Nanobody design against the ribonuclease VapC

The target is a VapC ribonuclease from an unclassified betaproteobacterium, a member of a family known as the toxins of bacterial toxin-antitoxin systems.

Target sequence: MKPTNDRVFIDTNVLVYLYSGDESAKKAAAISALGNGTACVTTQVLGELAHVLTKKFLLPTINVQAVVREVCDACEVHPVTPELIVAALRLREQYRYGFYDSLIIAGARMTGSAILYSEDMQHGQVIDGALTIQSPFAPAARQRQREYRVKARSAVKKPALRQSRR

Starting nanobody: QVQLVESGGGLVQAGGSLRLSCAASGYTISNYIMGWFRQAPGKEREGVAAMLPLLGTALYADSVKGRFTISRDKGKNTVYLQMDSLKPEDTATYYCAAWSLGSRPSTNPQWGQGTQVTVSS

A model of the two together, with the target as the first chain:
Amino acid sequence: MKPTNDRVFIDTNVLVYLYSGDESAKKAAAISALGNGTACVTTQVLGELAHVLTKKFLLPTINVQAVVREVCDACEVHPVTPELIVAALRLREQYRYGFYDSLIIAGARMTGSAILYSEDMQHGQVIDGALTIQSPFAPAARQRQREYRVKARSAVKKPALRQSRR
Amino acid sequence: QVQLVESGGGLVQAGGSLRLSCAASGYTISNYIMGWFRQAPGKEREGVAAMLPLLGTALYADSVKGRFTISRDKGKNTVYLQMDSLKPEDTATYYCAAWSLGSRPSTNPQWGQGTQVTVSS
């Protein structure tokens, strides 16, 4: 039984896996996440998607445009407003995310989403008692071994690949 | 190893039609972002049409909308470009390409030799 009218907010890093040709488990998990409710994104997510596709994946413009259009057809799209930016600043201070991650979280809150699906945020964190951040990939990743990476500071923090911003 | 082979080009009079084929081996094309591209002598390669795996969405360059149609045949693992109402400015070498997204940065697709389309006036 599913909650009625629940919205789920989809971060950019999850949308990318909808288009995987060779990571079938992550593709299936991303599709399932979109199906757990009414999928929502903001125009920030669309902009980040376009940037990642262009810069990281080197897709030609026509392909990036096609992906953005398809995401708009599959999701409710909400604009980033000044009010959202103000809300993001509060969330940044309270929860200590970077600014652009906080803006994603603000979007999820303002849409009334119950879940924010993201690979790069703290799985299980609850925001304002109303929004749960989840990785759609967490069951496949099994947490028992991930602590190594957190403690090995050289994990380097992958600050290089992050989509997150502060 | 993934390979894409273009075919179906040729010489055609303005107003005519051609159908290009892009046959894939080494993967299932319905799982990949597909595109048709063209390059005329002395010009940059430009996108012509795109087709996406999730919903089958197609997108076209403004210069070919209403005249070109991208489609696929899953049984033959082939993507097509139907080109109608051809104009001399459609003359170019046509290429197809495929992309997969994921946790790793993509490499540019391998560009084959393409298939030549020549539209005479």

The site on the target includes helical Leu18 and Tyr19, the Ser20 to Asp22 loop, a hydrophobic patch around Leu53, Phe57, Leu59 and Pro60, and a helical face running from Ile62 to Ala74. Residues are numbered sequentially along each chain, without an antibody numbering scheme. All structures and binding changes here are computer predictions, not laboratory measurements. Each design is made from the baseline, the best design up to that point, and compared with it.

The first design combines A58T in CDR2 with W99F and S100N in CDR3, and predicted affinity rises. The binder's Phe99 covers target Leu59, Pro60 and Asn63 as tryptophan did, while Thr58 only grazes target Arg69. Asn100 keeps a hydrogen bond to the target's Gly21 backbone and adds one to Asp22, plausibly because its amide reaches farther than a hydroxyl. Nearby, the binder's Ser103 bonds to target Asp22 and its Asn108 to the Phe57 backbone, though its Leu101 loses backbone bonds to Tyr19 and Ser20. No edit can be credited individually, and all three enter the baseline.

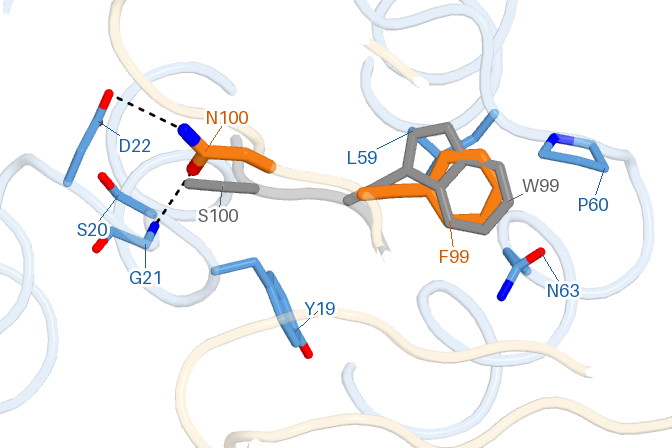
W99F and S100N near target Gly21, Asp22, Leu59, Pro60 and Asn63, with old side chains in gray, new ones in orange and target residues in blue. Only one of the repeated predictions is pictured each time, with dashes for its possible hydrogen bonds; some don't hold up in repeat predictions, and the text doesn't count them.

P105F, in CDR3, brings a predicted loss. The binder's proline rests against target Lys56 and Phe57, whereas phenylalanine finds no lasting contact, and the bonds from binder Ser103 to Asp22 and from binder Asn108 to Phe57 disappear. Proline restricts the backbone, so it may help shape the loop as well as pack. The baseline keeps it.

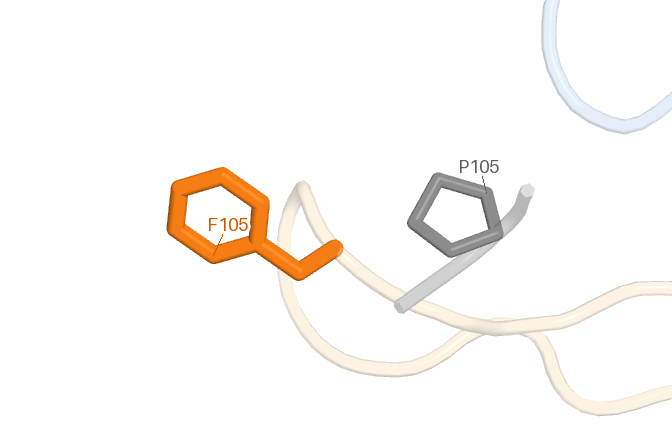
P105F, with the old binder overlaid on the new pose and no target residue close enough to draw.

With Y32G, G102N and P105I together, predicted affinity falls sharply, and no reliable complex emerges. In the baseline, Tyr32 of CDR1 lies on target Gly21, Gly102 skims target Ser20, Asp22, Glu23 and Phe57, and Pro105 meets target Lys56 and Phe57. The edits remove a ring, add bulk close to the target and release the proline's constraint, and any of these could be responsible.

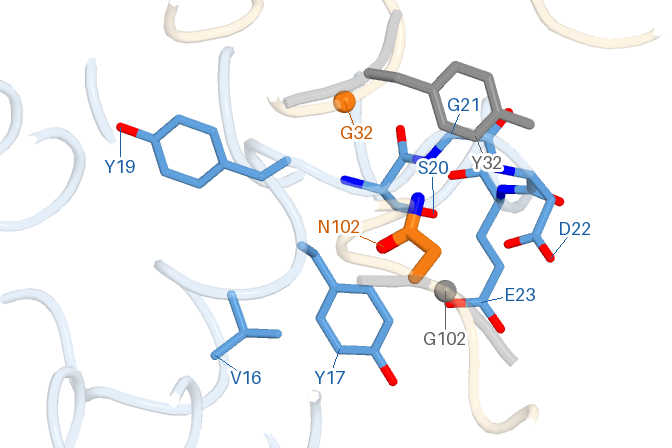
G102N and Y32G overlaid on the baseline pose, near target Tyr19, Ser20, Gly21, Asp22 and Glu23.

L55Y, in CDR2, leaves predicted affinity essentially unchanged. Tyrosine, like leucine, lies against target Glu70 and hydrogen bonds to it through the backbone. A backbone bond needs no particular side chain, which may explain why the ring is tolerated without adding anything. Leu55 stays.

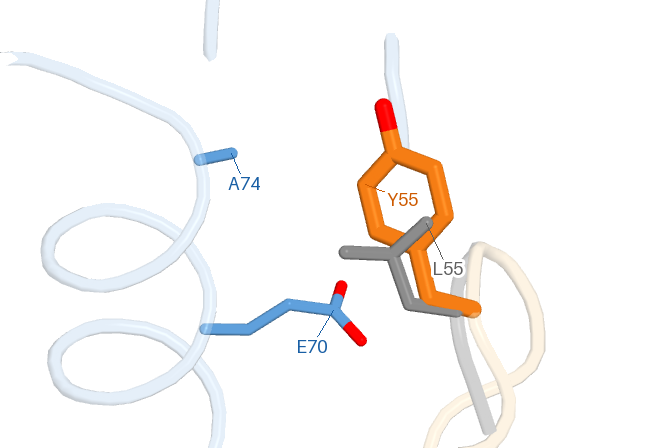
L55Y beside target Glu70 and Ala74.

G102I gives a large predicted loss. The binder's glycine sits in light contact with target Ser20, Asp22, Glu23 and Phe57, and with isoleucine there the nanobody cannot be placed with confidence. A branched, hydrophobic side chain probably lacks room beside this largely polar stretch, or the CDR3 turn may need a backbone shape that glycine adopts more easily.

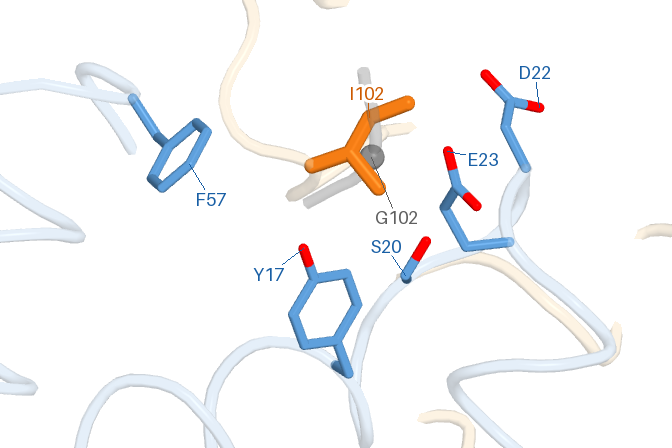
G102I among target Tyr17, Ser20, Asp22, Glu23 and Phe57.

Next door, L101Y makes predicted affinity fall steeply. The binder's leucine occupies a hydrophobic pocket lined by target Val16, Tyr19, Leu53, Phe57 and Leu59, and the tyrosine version yields no trustworthy pose. A longer, rigid ring tipped with a hydroxyl is likely a poor match for the pocket's size and chemistry.

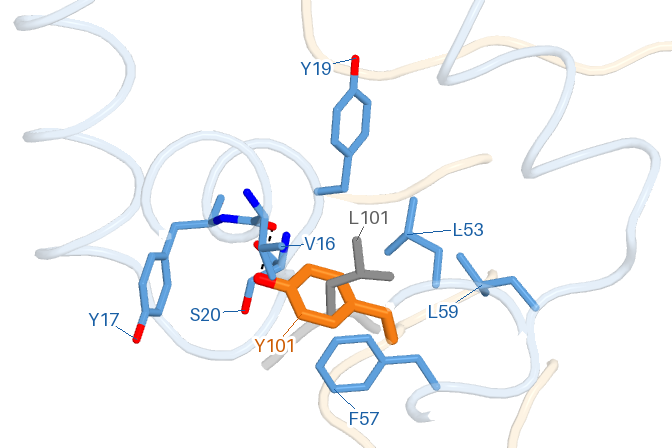
L101Y with target Val16, Tyr19, Leu53, Phe57 and Leu59.

The combination of L54P, L59I and L101I is also a large predicted loss. In CDR2, Pro54 gives up leucine's packing on target Leu18, Tyr19 and Ile31 and only brushes Leu18 and Glu70, while Ile59 no longer reaches target Arg69. In CDR3, Ile101 stays in the pocket and gains a backbone bond to target Ser20, but misses Val16. The binder's Pro53 also leaves Tyr19, and its Leu55 loses the bond to Glu70. Proline may distort CDR2, though its effect cannot be separated from the others.

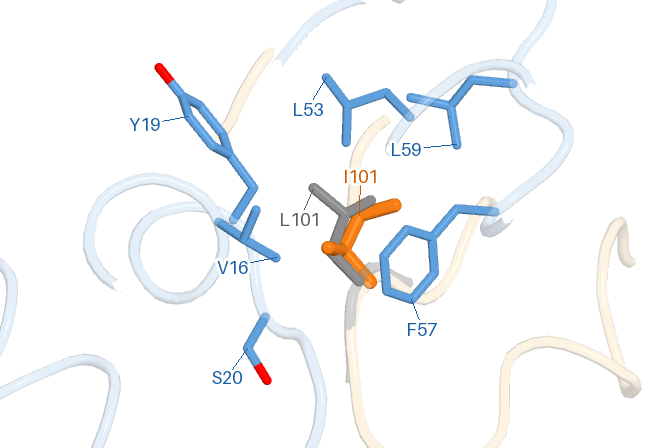
L101I with target Val16, Tyr19, Ser20, Leu53, Phe57 and Leu59.

Under N31G, L54F and L101G, predicted affinity drops far below the baseline. Gly31 in CDR1 turns a glancing contact into a backbone bond with target Gly21, and Phe54 keeps target Leu18 and Tyr19 while trading Ile31 for Leu34, Glu70 and Ala74. Gly101, however, has no side chain to fill the pocket. The binder also loses contacts from Ile33 to Tyr19, Met34 to Asn63 and Phe37 to Pro60. The vacated pocket is a plausible cause, and the new contacts evidently do not compensate for what is lost.

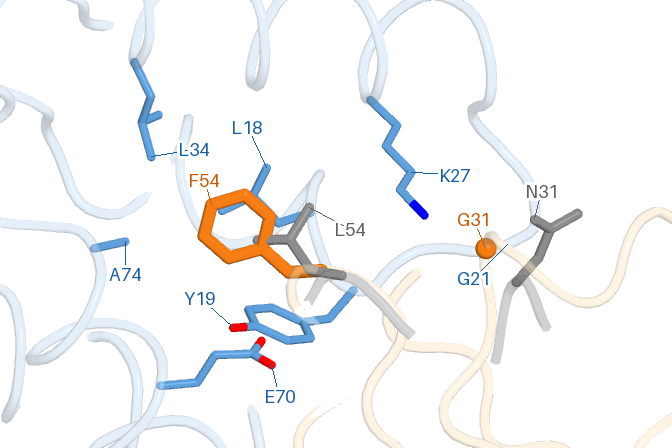
L54F and N31G near target Leu18, Tyr19, Gly21, Lys27, Leu34, Glu70 and Ala74.

L52F, L55I and L101G together produce a large predicted loss, with the nanobody docked differently. Phe52 in CDR2 keeps target Tyr19 and Glu70 but exchanges Ala66 and Val67 for Leu18. Ile55 leaves Glu70 for target Tyr19, Ala66 and Val67, and Gly101 ends up away from the pocket, bonded to the backbone of target Asp73. These contacts belong to another arrangement, so they say little about how each residue would fit the original one.

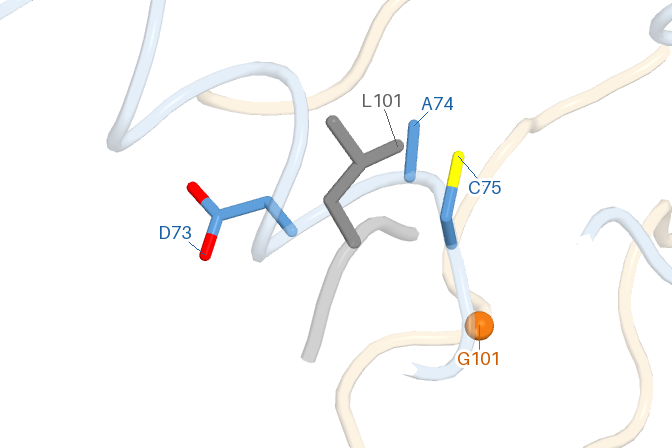
L101G near target Asp73, Ala74 and Cys75, with the old binder overlaid on the new pose.

For I33N, T57I and S103D, predicted affinity falls a long way, and the complex is too uncertain to interpret. Each edit reverses the chemistry of a baseline contact. The binder's Ile33, packed on target Tyr19 and Asn63, becomes polar. Its Thr57 loses the hydroxyl that bonds to target Glu70. Its Ser103, bonded to target Asp22, becomes an acid that could repel that partner.

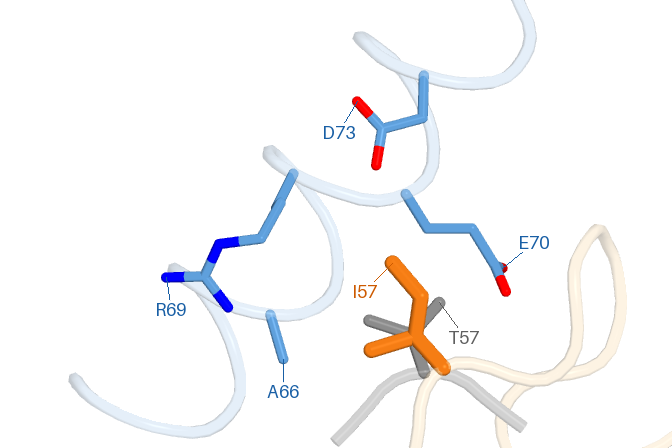
T57I beside target Ala66, Arg69, Glu70 and Asp73.

L59V on its own gives a predicted loss. The binder's leucine spans target Ile62, Gln65, Ala66 and Arg69, whereas the shorter valine reaches only Ile62 and Ala66. The binder's Thr57 picks up contact with Arg69, but apparently not enough to make up the difference. Length seems useful here, since the carbon portions of glutamine and arginine also offer packing surface.

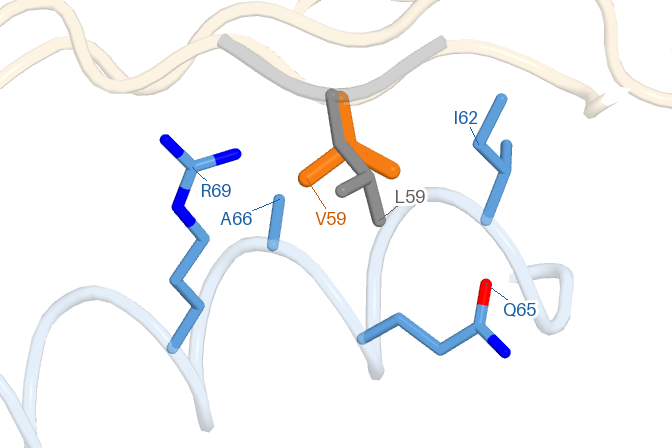
L59V against target Ile62, Gln65, Ala66 and Arg69.

Predicted affinity falls heavily with G35K, L55G and F99L, which leave no credible pose. The binder's Gly35, at the end of CDR1, lies just within reach of target Asn63, so a long, charged lysine may have nowhere to go. Gly55 removes the side chain that rests on target Glu70, and Leu99 removes the ring covering target Leu59, Pro60 and Asn63. Their shares of the loss are unknown.

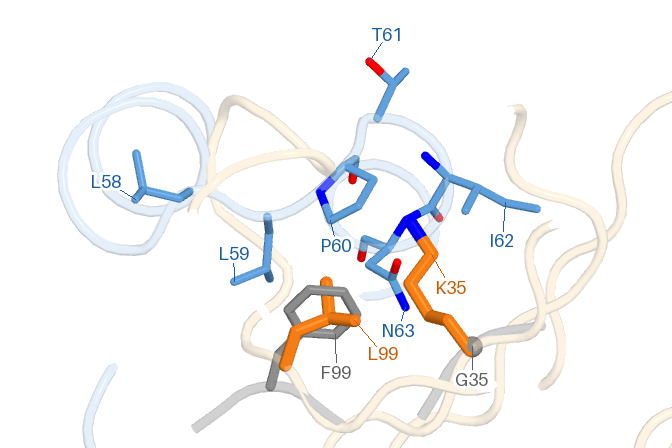
F99L and G35K overlaid on the baseline pose, near target Leu59, Pro60, Ile62 and Asn63.

L52Y causes a large predicted loss by itself. The binder's leucine sits among target Tyr19, Ala66, Val67 and Glu70, and with tyrosine no dependable complex forms in the prediction. Because this position faces straight onto the helix, a bulky ring could hold the rest of CDR2 away from the target.

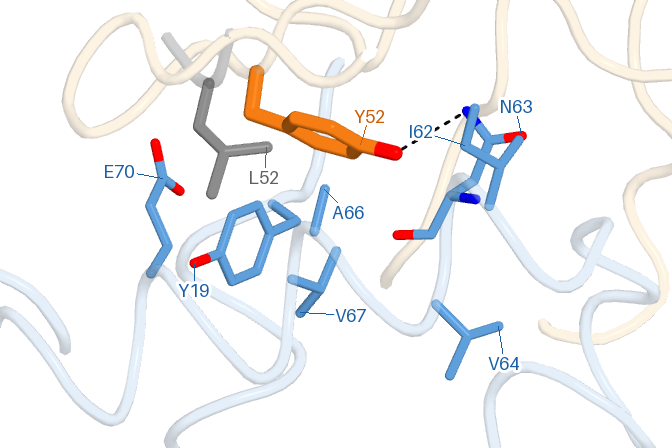
L52Y with target Tyr19, Asn63, Ala66, Val67 and Glu70.

The design with Y32T, L55M and T57Y shows a steep fall in predicted affinity. Thr32 touches target Lys27 instead of Gly21, and Met55 extends from target Glu70 to Asp73 and Ala74. Tyr57 packs along the helix and bonds to target Asp73, but loses threonine's side-chain bond to Glu70. The nanobody shifts, so that its Ile33 and Met34 leave target Asn63 and its framework Phe37 leaves Pro60. Extra contact at one end of the site seems to come at the expense of the center.

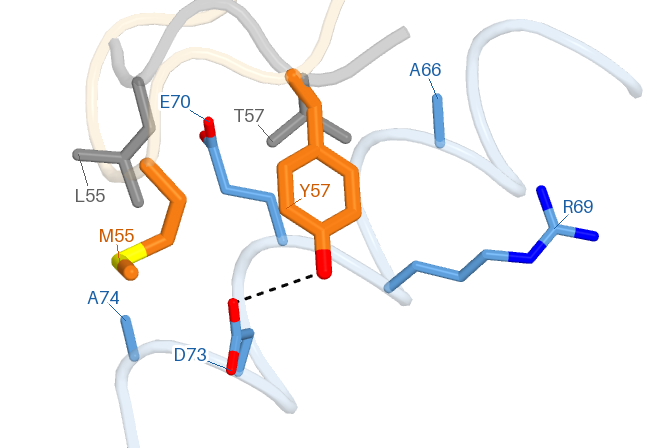
T57Y and L55M along target Ala66, Arg69, Glu70, Asp73 and Ala74.

G102Y results in a large predicted loss, again without a reliable pose. Tyrosine can form hydrogen bonds where isoleucine cannot, yet it does no better in the spot where the binder's glycine skirts target Ser20, Asp22, Glu23 and Phe57. This suggests a limit set by space or backbone geometry more than by polarity.

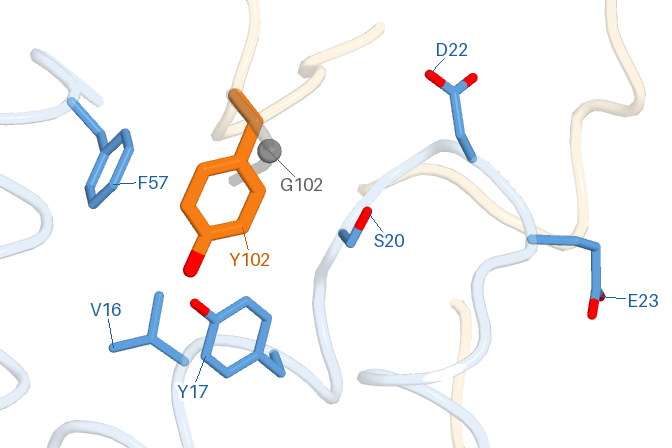
G102Y among target Tyr17, Ser20, Asp22, Glu23 and Phe57.

When I33N, T57W and L101M are combined, predicted affinity falls sharply and the binder's placement becomes uncertain. Asn33 again takes a hydrophobic side chain from beside target Tyr19, and Trp57 replaces the small hydroxyl partner of target Glu70 with a large ring. Methionine is a fairly conservative substitute for the pocket-filling Leu101, but it cannot be judged in this company.

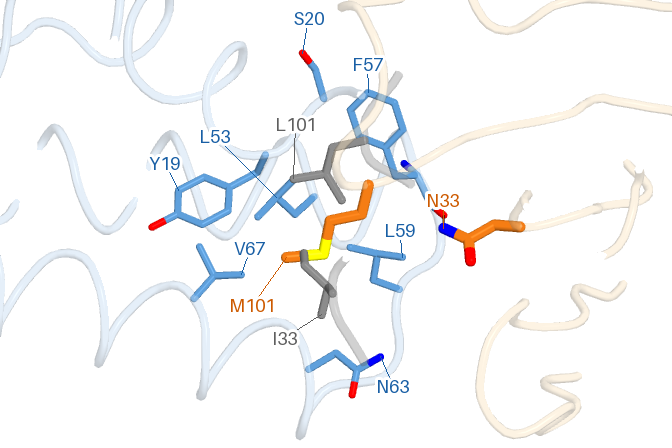
L101M and I33N near target Tyr19, Leu53, Phe57, Leu59, Asn63 and Val67.

L52R, L54F and L101Y amount to a large predicted loss, with no convincing complex. Arg52 brings a long, charged side chain to the spot by target Ala66 and Val67, and any attraction to Glu70 does not rescue the design. Phe54 enlarges the residue lying on target Leu18 and Tyr19. Since L101Y alone has a similar effect, little can be concluded about the CDR2 edits.

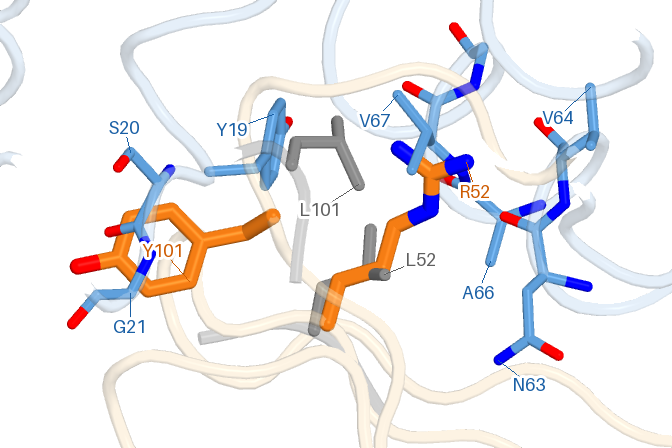
L101Y and L52R overlaid on the baseline pose, near target Tyr19, Ser20, Asn63, Ala66 and Val67.

With L52A, predicted affinity rises. Alanine gives up leucine's contact with target Tyr19 but keeps Ala66, Val67 and Glu70. The binder's Ile33 now reaches Val67, and its Leu54 leaves target Ile31 to pack on Glu70 and bond to it through the backbone. The smaller residue probably lets CDR2 settle closer to the helix, consistent with the poor predictions for tyrosine and for the combinations carrying phenylalanine or arginine here. The side-chain bond from binder Ser103 to Asp22 and the bond from binder Asn108 to Phe57 vanish, as with P105F, so neither appears essential. L52A joins the baseline.

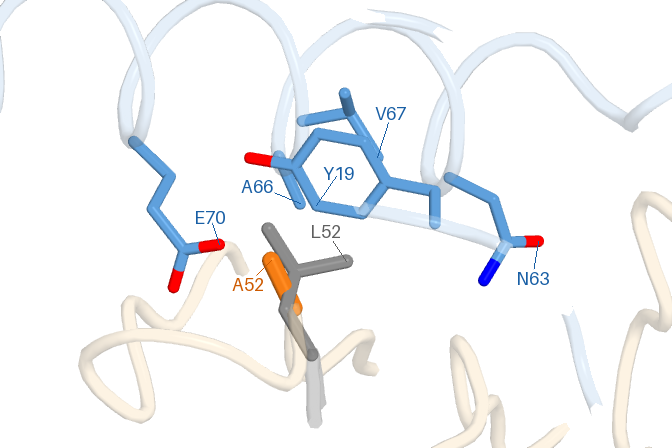
L52A with target Tyr19, Asn63, Ala66, Val67 and Glu70.

The best design overall carries L52A, A58T, W99F and S100N. It has a confidently modelled interface and a large predicted gain over the starting nanobody.

Final nanobody: QVQLVESGGGLVQAGGSLRLSCAASGYTISNYIMGWFRQAPGKEREGVAAMAPLLGTTLYADSVKGRFTISRDKGKNTVYLQMDSLKPEDTATYYCAAFNLGSRPSTNPQWGQGTQVTVSS

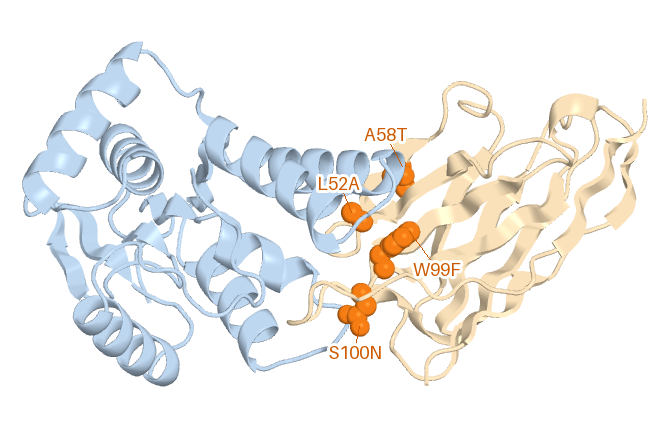
The whole final complex, with the target in pale blue, the binder in pale orange and side chains that differ from the start as orange spheres.

Against this target, the predictions favor a binder with leucine at position 101, filling the pocket formed by target Tyr19, Leu53, Phe57 and Leu59, followed by glycine at 102 and proline at 105. Along the target helix they favor a small residue at binder position 52 and leucine's reach at 59. Target Glu70 gathers hydrogen bonds from the backbone of binder residues 54 to 57 and from the Thr57 hydroxyl, while position 55 accepts either leucine or tyrosine.

The favored design also keeps the binder's Ile33, Met34, Phe37 and Phe99 against the central region around target Pro60 and Asn63, Leu54 on target Leu18 and Tyr19, and Tyr32 and Asn100 on target Gly21, although none of these is tested by a single edit. The predictions argue against tyrosine at binder positions 52 and 101, bulk at 102, phenylalanine at 105 and a shorter side chain at 59, and against new contacts at the edge of the site that pull the nanobody off its center.